Editing a minibinder against a PAS domain-containing protein

The target is a PAS domain-containing protein from Hyphomicrobiales.

Target sequence: MSNAATFHSRDCARFFGYWNSLPKRGLVPDRNAFDPVAIRDLMPMIVMIEYNDRQPAVFRYAGSGLTEILGYDPTRRPYLELLKDDAISSFFEASEPMMATPCGGRFGITVQAATGYVLECEALDLPFCNEREGSWIIMALVGVLGVVGMHDEEKVQILEIGAGEWIDIGAGLPRS

Starting binder: MFRFFKRFKYFRILYEVYKKYKKKHGKPVSASLLVKVVYKVLKRVGKGKSEDELVEIVLKAIEKALK

This is the structural model for those sequences.
């Protein structure tokens, strides 16, 4: 049975349930076990970020709902390019423990969208491996919680990644 | 898990450089410069250097680029 984590949305609970249902290699499923048909209705709000030794963290997939928010398809671009400069430390503080423990995470994220609106979002990050490629994968389901402002800056960016809530997947939680 | 998880040198060096730059200069380095310089250094001089050595090489390269 899952731990007692409470999610903001039914979609996050469903995504976590699907992730839990997948066969695991150790503590995480292999990316090749992931079937987008099984959660087709969630795919518009899914992103996939790949980590390896050959490049920085890179978008491998961004669902149509997310590309609409961003105003472009970020696939094959470094994730760090989307971050406001002072949000970069929060990205590393979220990413490193998820890889090292390993664990999942749930984060509040503030995004300036292509429309100029500032969106408050929830991201549920769940880890996968790609054993064949030697890669670590984070798949994130993103939910828009609401509009919290408007900004006139030239570019779409992640303005803030909040302190998260870690999700124990069998190795415990990160230590502060 | 030893089979499925690797701690990635590229990611670790990015973060160490980011932290050291911010601590030394009181402000963050831009993401585009950080990614660009780390990539160049690892591609050109990555063999035979420790991670600590690479972090220092990258940090100096970033500082030089910003002068």
């Amino acid at each position: 049975m899952s731990n007692a984590a409470t999610f903001h949305s039914r979609d996050c609970a469903r995504f976590f349930g699907y992730w839990n249902s997948l066969p695991k290699r150790g503590l995480v499923p292999d990316r090749n076990a992931f079937d987008p048909v099984a959660i087709r209705d969630l795919m518009p709000m899914i992103v996939m970020i790949e980590y390896n030794d050959r490049q920085p963290a890179v978008f491998r997939y961004a669902g149509s709902g997310l590309t609409e928010i961003l105003g472009y398809d970020p696939t094959r671009r470094p994730y760090l390019e989307l971050l406001k400069d002072d949000a970069i430390s929060s990205f590393f503080e979220a990413s490193e423990p998820m890889m090292a423990t390993p664990c999942g995470g749930r984060f509040g994220i503030t995004v300036q969208a292509a429309t100029g609106y500032v969106l408050e979002c929830e991201a549920l990050d769940l880890p996968f491996c790609n054993e064949r490629e030697g890669s670590w994968i984070i798949m994130a389901l993103v939910g828009v919680l609401g509009v919290v402002g408007m900004h006139d800056e030239e570019k779409v960016q992640i303005l803030e990644i909040g302190a998260g809530e870690w999700i124990d997947i069998g190795a415990g939680l990160p230590r502060s | 898990m030893f089979r499925f998880f690797k701690r990635f040198k590229y990611f670790r060096i990015l973060y160490e450089v980011y932290k050291k730059y911010k601590k030394k200069h009181g402000k963050p380095v831009s993401a585009s410069l950080l990614v660009k310089v780390v990539y160049k250094v690892l591609k050109r001089v990555g063999k035979g250097k420790s991670e600590d050595e690479l972090v220092e090489i990258v940090l100096k390269a970033i500082e030089k680029a910003l002068k």

All structures and binding outcomes here are computed predictions, not measurements.

Trial 1. The starting binder receives R3H, Y10E, L14N and V29W. Y10 rests on the target's R54–P56 loop and L14 on target P56 and F92, while V29 contributes little contact and R3 nothing steady. Stronger or weaker binding? Prediction: much weaker. The variant has no reliable pose. Making two packing residues polar may be responsible, but no edit is tested alone.

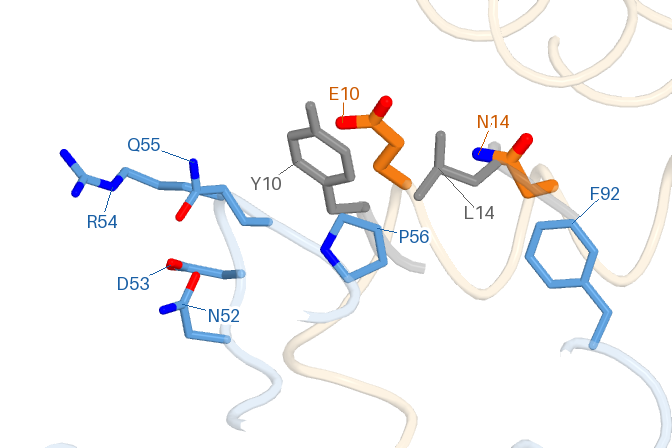
Y10E and L14N beside target N52–P56 and F92, with old side chains gray, new ones orange and target residues blue. These views use one predicted model apiece and draw its polar contacts as dashes; the text goes by what most predictions agree on, which may be fewer bonds.

Trial 2. Next come F4W, F8Y, Y10P and F11K. F4 grazes target W136, F8 and Y10 cover parts of target Y51–P56, and F11 nestles among target Y51, F91, F92, S95, E96 and M99. Verdict? Prediction: strongly detrimental. No dependable complex emerges. Plausibly, lysine suits that largely greasy patch poorly and proline strains the binder's second helix.

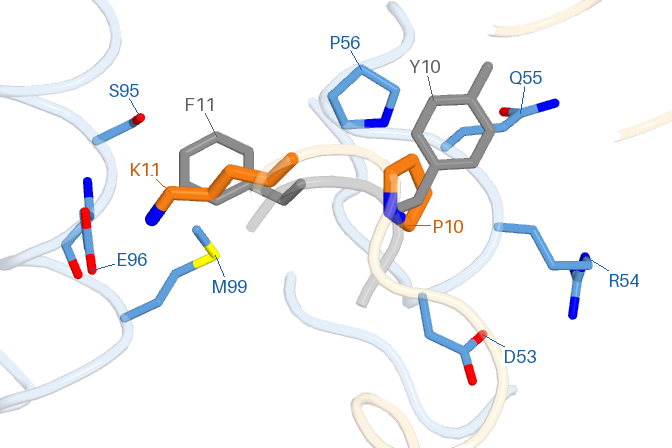
F11K and Y10P with target D53–P56, S95, E96 and M99.

Trial 3. F4I changes a first-helix residue that only brushes target W136. Gain, loss or neutral? Prediction: neutral, so the edit is dropped. Isoleucine skims target S135 and W136, suggesting that neither side chain supplies much grip.

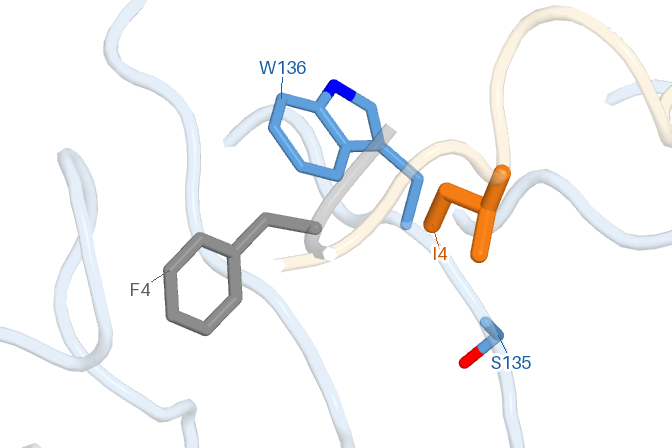
F4I near target S135 and W136, with the old binder laid onto the new pose.

Trial 4. L34N replaces a third-helix leucine in slight contact with target L80. What does that do to binding? Prediction: impairs it. The binder's placement becomes uncertain. So small a contact hardly explains this; leucine may support the binder's own fold, and asparagine is a poor helix former.

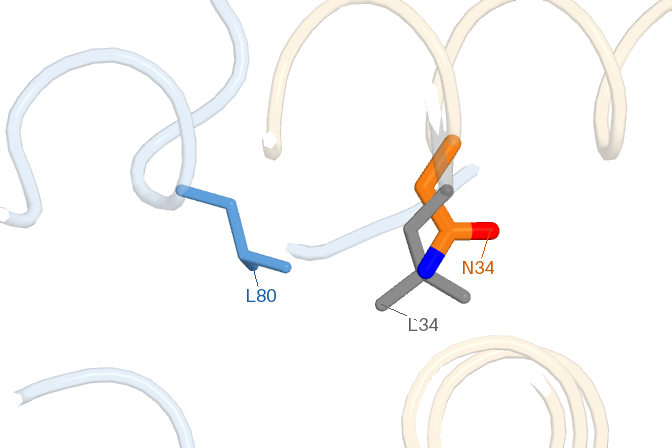
L34N beside target L80.

Trial 5. F8G and V29I alter two binder loops. F8 lies against target Y51, N52, M99 and W136, while V29 grazes target D85 and I88. Stronger or weaker? Prediction: weaker. No clear pose forms. Glycine removes a packing surface and adds flexibility, making it the likelier culprit, though V29I could contribute.

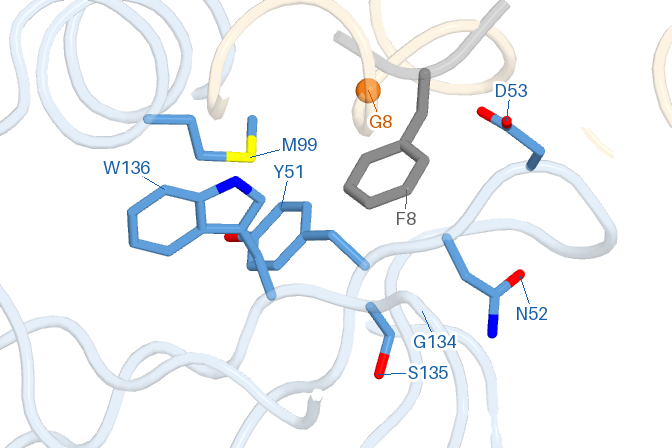
F8G with target Y51–D53, M99 and G134–W136.

Trial 6. L14E puts an acid where the second helix meets target P56 and F92. Verdict? Prediction: strongly beneficial, and this becomes the best design so far. E14 keeps only the F92 contact. Elsewhere, binder F4 reaches target M99, and binder R7 and Y10 hydrogen-bond to the backbone of target N52 and R54, respectively. With no salt bridge from E14 to the target, the benefit may come indirectly, from how its neighbours settle.

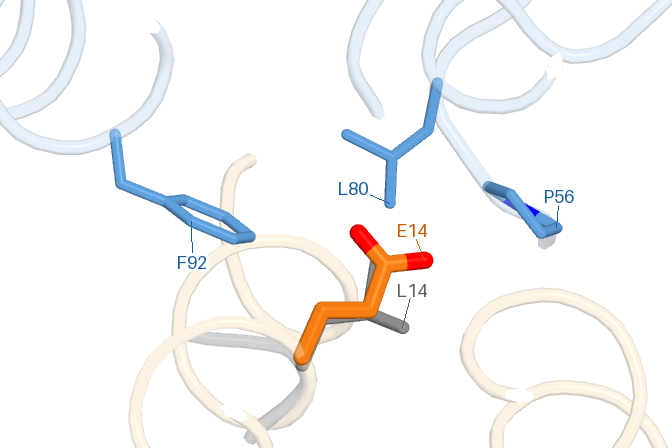
L14E among target P56, L80 and F92.

Trial 7. F4H and Y10F are added to the L14E design. F4 touches target M99, while Y10 lines target D53–P56 and bonds to the R54 backbone. Gain, loss or neutral? Prediction: loss. H4 scarcely reaches M99, and F10 keeps the packing but lacks a hydroxyl for hydrogen bonding. Either change could account for it.

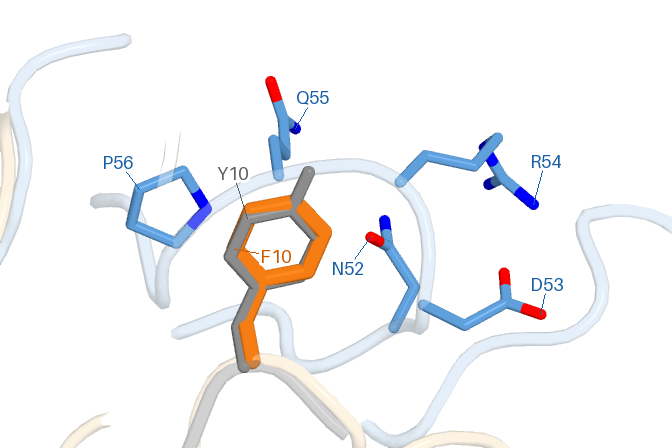
Y10F against target N52–P56.

Trial 8. Now take V29L and V35K. V29 sits at the margin near target D85 and I88, while V35, in the third helix, presses on target P56, P78 and L80. The effect on binding? Prediction: impairs it severely. The complex is no longer convincing. A charge among those nonpolar residues is the likely problem, although V35K is not isolated.

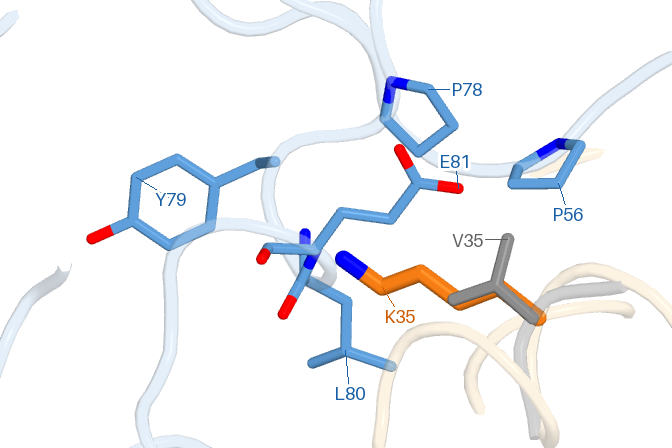
V35K near target P56 and P78–E81, with the variant laid onto the earlier design's pose.

Trial 9. R7M, F11V, Y18K and V29F arrive together. R7 bonds to the backbone of target N52 and G134, F11 occupies the patch around target F91 and M99, Y18 covers target I88, S89 and F92, and V29 is peripheral. Stronger or weaker? Prediction: much weaker. No trustworthy pose remains. Removing two aromatic rings from the second helix probably costs considerable packing.

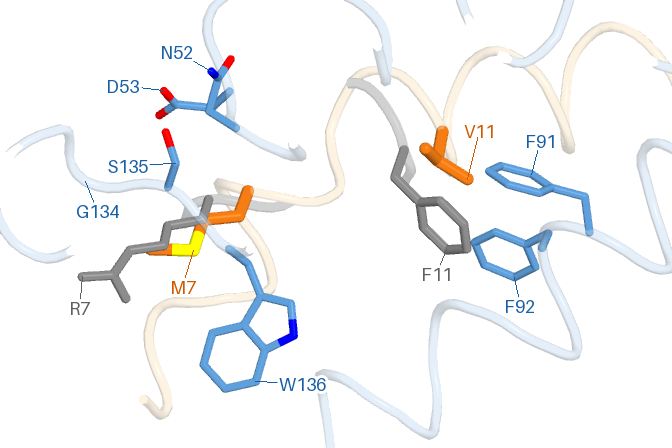
R7M and F11V with target N52, D53, F91, F92 and G134–W136.

Trial 10. F11W and Y18H exchange both those rings. F11 contacts target F91, F92, S95, E96 and M99, and Y18 contacts target I88, S89 and F92. Verdict? Prediction: beneficial, and both edits are kept. W11 adds target Y51 and a hydrogen bond to target S95, while H18 bonds to target S89. Binder A31 loses target L80. Rings that both pack and hydrogen-bond seem suited to this serine-dotted helix, though the credit is shared.

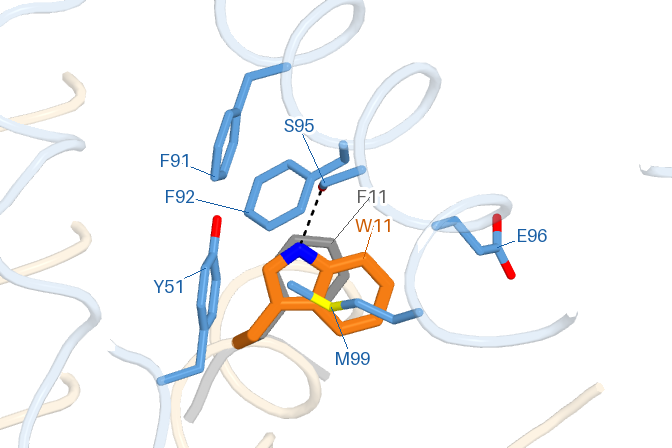
F11W among target Y51, F91, F92, S95, E96 and M99.

Trial 11. Y10W enlarges the ring that lines target D53–P56 and bonds to the R54 backbone. Gain, loss or neutral? Prediction: loss. W10 bonds to the backbone of target D53 instead, and binder F8 gains contact there. But binder V35 and Y39 lose target P56, and Y39 also loses target Q55. In this setting, the bulkier ring may push the third helix away.

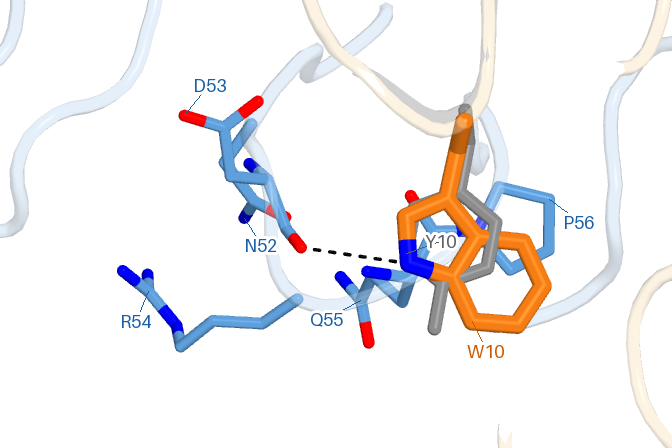
Y10W beside target N52–P56.

Trial 12. Consider K6R, K9G, E14P and A31I. K6 grazes target N52 and D53, K9 touches D53, E14 meets target L80 and F92, and A31 rests on target I88 with a backbone bond to target D85. What happens to binding? Prediction: greatly impaired. The binder finds no firm placement. Glycine and proline may destabilize the second helix, and isoleucine may crowd position 31.

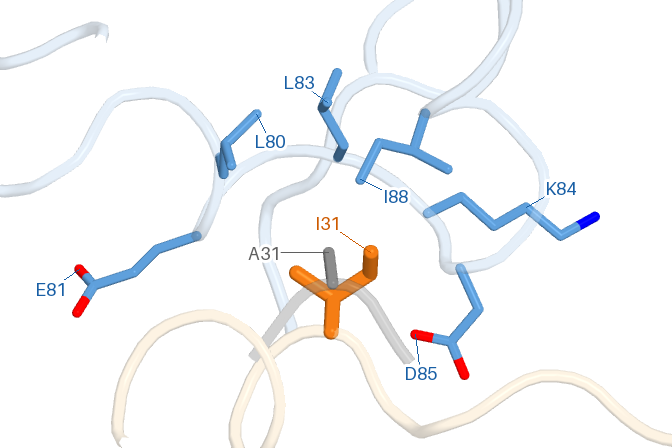
A31I near target L80, E81, L83–D85 and I88.

Trial 13. The edits are F4V, E14R, L34I and Y39M. F4 and L34 make glancing contacts, E14 leans on target L80 and F92, and Y39 on target Q55 and P56. Stronger or weaker? Prediction: much weaker. The pose is unresolved. Reversing the charge at 14 on an already lysine-rich binder is one suspect, and losing the ring at 39 is another.

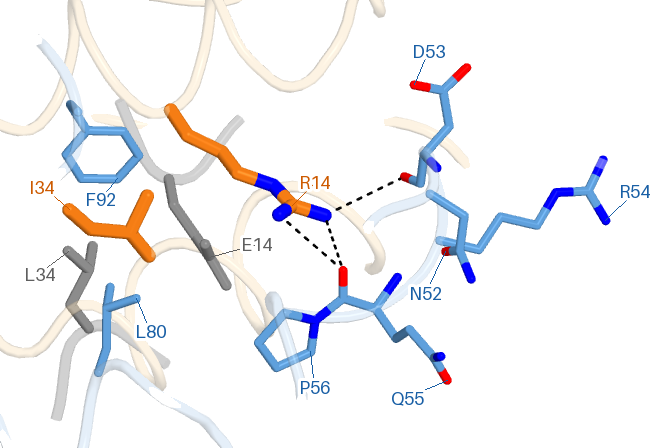
E14R and L34I with target N52–P56, L80 and F92.

Trial 14. F8P, K9L, A31P and V45E go in together. F8 touches target Y51, M99 and W136, K9 target D53, and A31 target D85 and I88. V45 has no lasting target contact. Verdict? Prediction: beneficial, and all four carry forward. P8 trades W136 for target N52, L9 adds a backbone bond to D53, and P31 extends to target L80 and L83; E45 stays clear. Binder F5 gains a backbone bond to W136 and binder R7 meets target E96, while binder E14 loses L80 and binder Y39 loses target Q55. Prolines near helix starts may stiffen the binder in a useful shape, but no edit earns individual credit.

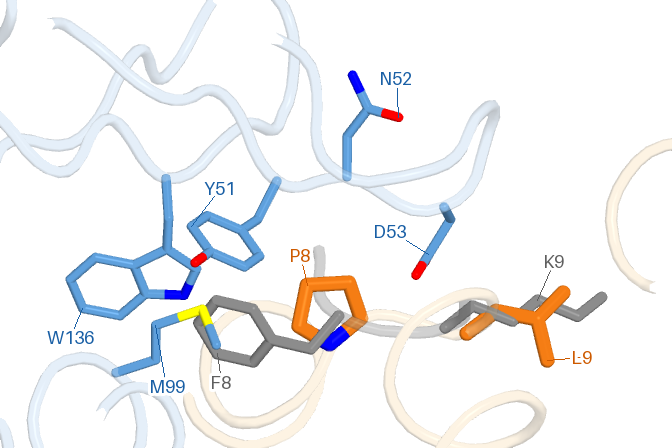
F8P and K9L with target Y51–D53, M99 and W136.

Trial 15. Y10W is tried on this updated binder, alongside V58I. Y10 lies along target D53–P56, and V58, in the fourth helix, is off the interface. Gain, loss or neutral? Prediction: neutral, so neither stays. W10 reaches target Y51, A57, F91 and M99 and bonds to the loop's backbone. Meanwhile, binder F5 loses its bond to target W136, binder P8 loses target N52 and binder W11 loses Y51. The gains and losses appear to cancel.

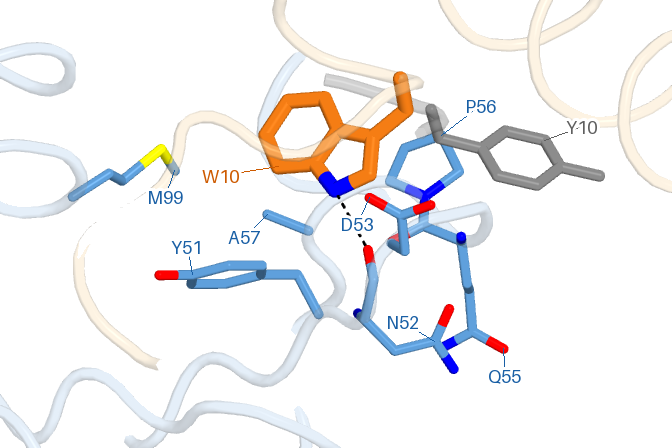
Y10W with target Y51–D53, Q55–A57 and M99.

Trial 16. Y10W, again replacing the tyrosine on target D53–P56, is paired with V37I, at a third-helix position without steady target contact. The effect on binding? Prediction: essentially none, and neither is kept. I37 stays off the target, and W10 repeats the previous trade. Compared with trial 11, this suggests that tolerance for tryptophan depends on the surrounding binder residues.

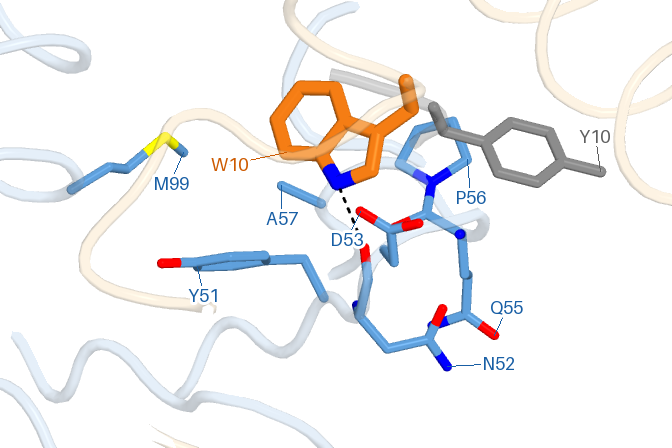
Y10W beside target Y51–D53, Q55–A57 and M99.

Trial 17. Take K6A, L9Q, Y10F and Y39E. K6 touches target A100, L9 target D53, Y10 target D53–P56, and Y39 target P56. Stronger or weaker? Prediction: weaker. Q9, F10 and E39 keep the same partners, but A6 merely brushes target M99, and binder K43 loses its bond to the backbone of target R54. These small losses may add up; the contacts single out no one edit.

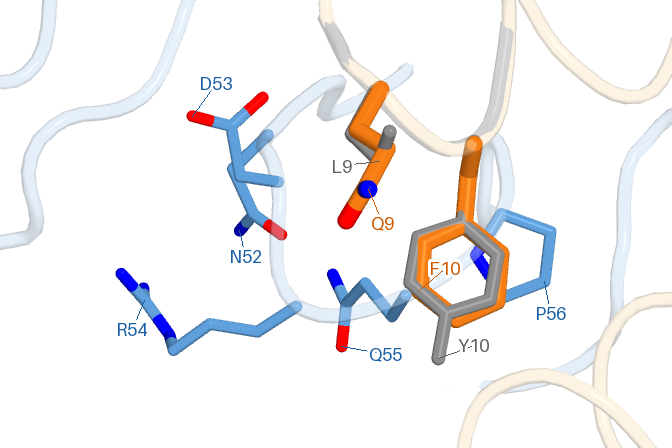
Y10F and L9Q along target N52–P56.

The best design overall comes from trial 14 and carries F8P, K9L, F11W, L14E, Y18H, A31P and V45E. It has a confidently modelled interface and is predicted to bind far better than the start.

Final binder: MFRFFKRPLYWRIEYEVHKKYKKKHGKPVSPSLLVKVVYKVLKREGKGKSEDELVEIVLKAIEKALK

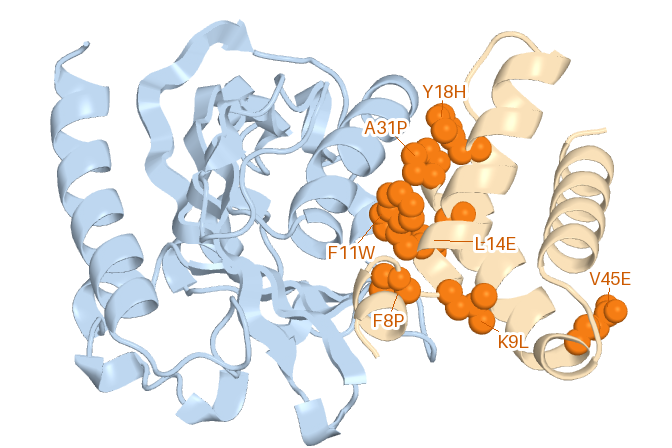
The whole final complex, target pale blue and binder pale orange, with side chains that differ from the start as orange spheres.

What does this target want? The predictions favor rings that can also hydrogen-bond along its I88–M99 stretch: tryptophan at binder position 11, by target F91, F92 and S95, and histidine at 18, by target S89. They favor glutamate over leucine at binder 14, and tyrosine at 10 against the target's D53–P56 loop, where tryptophan at best breaks even. Compact nonpolar residues suit the flanks: binder P8 by target Y51 and M99, and binder P31 and V35 around target L80. Binder R7 adds a salt bridge to target E96.

The predictions disfavor asparagine at binder 34. More tentatively, since these edits came in groups, they argue against lysine at 11, 18 or 35, glycine at 8 or 9, phenylalanine at 10, arginine at 14, and proline within the second helix.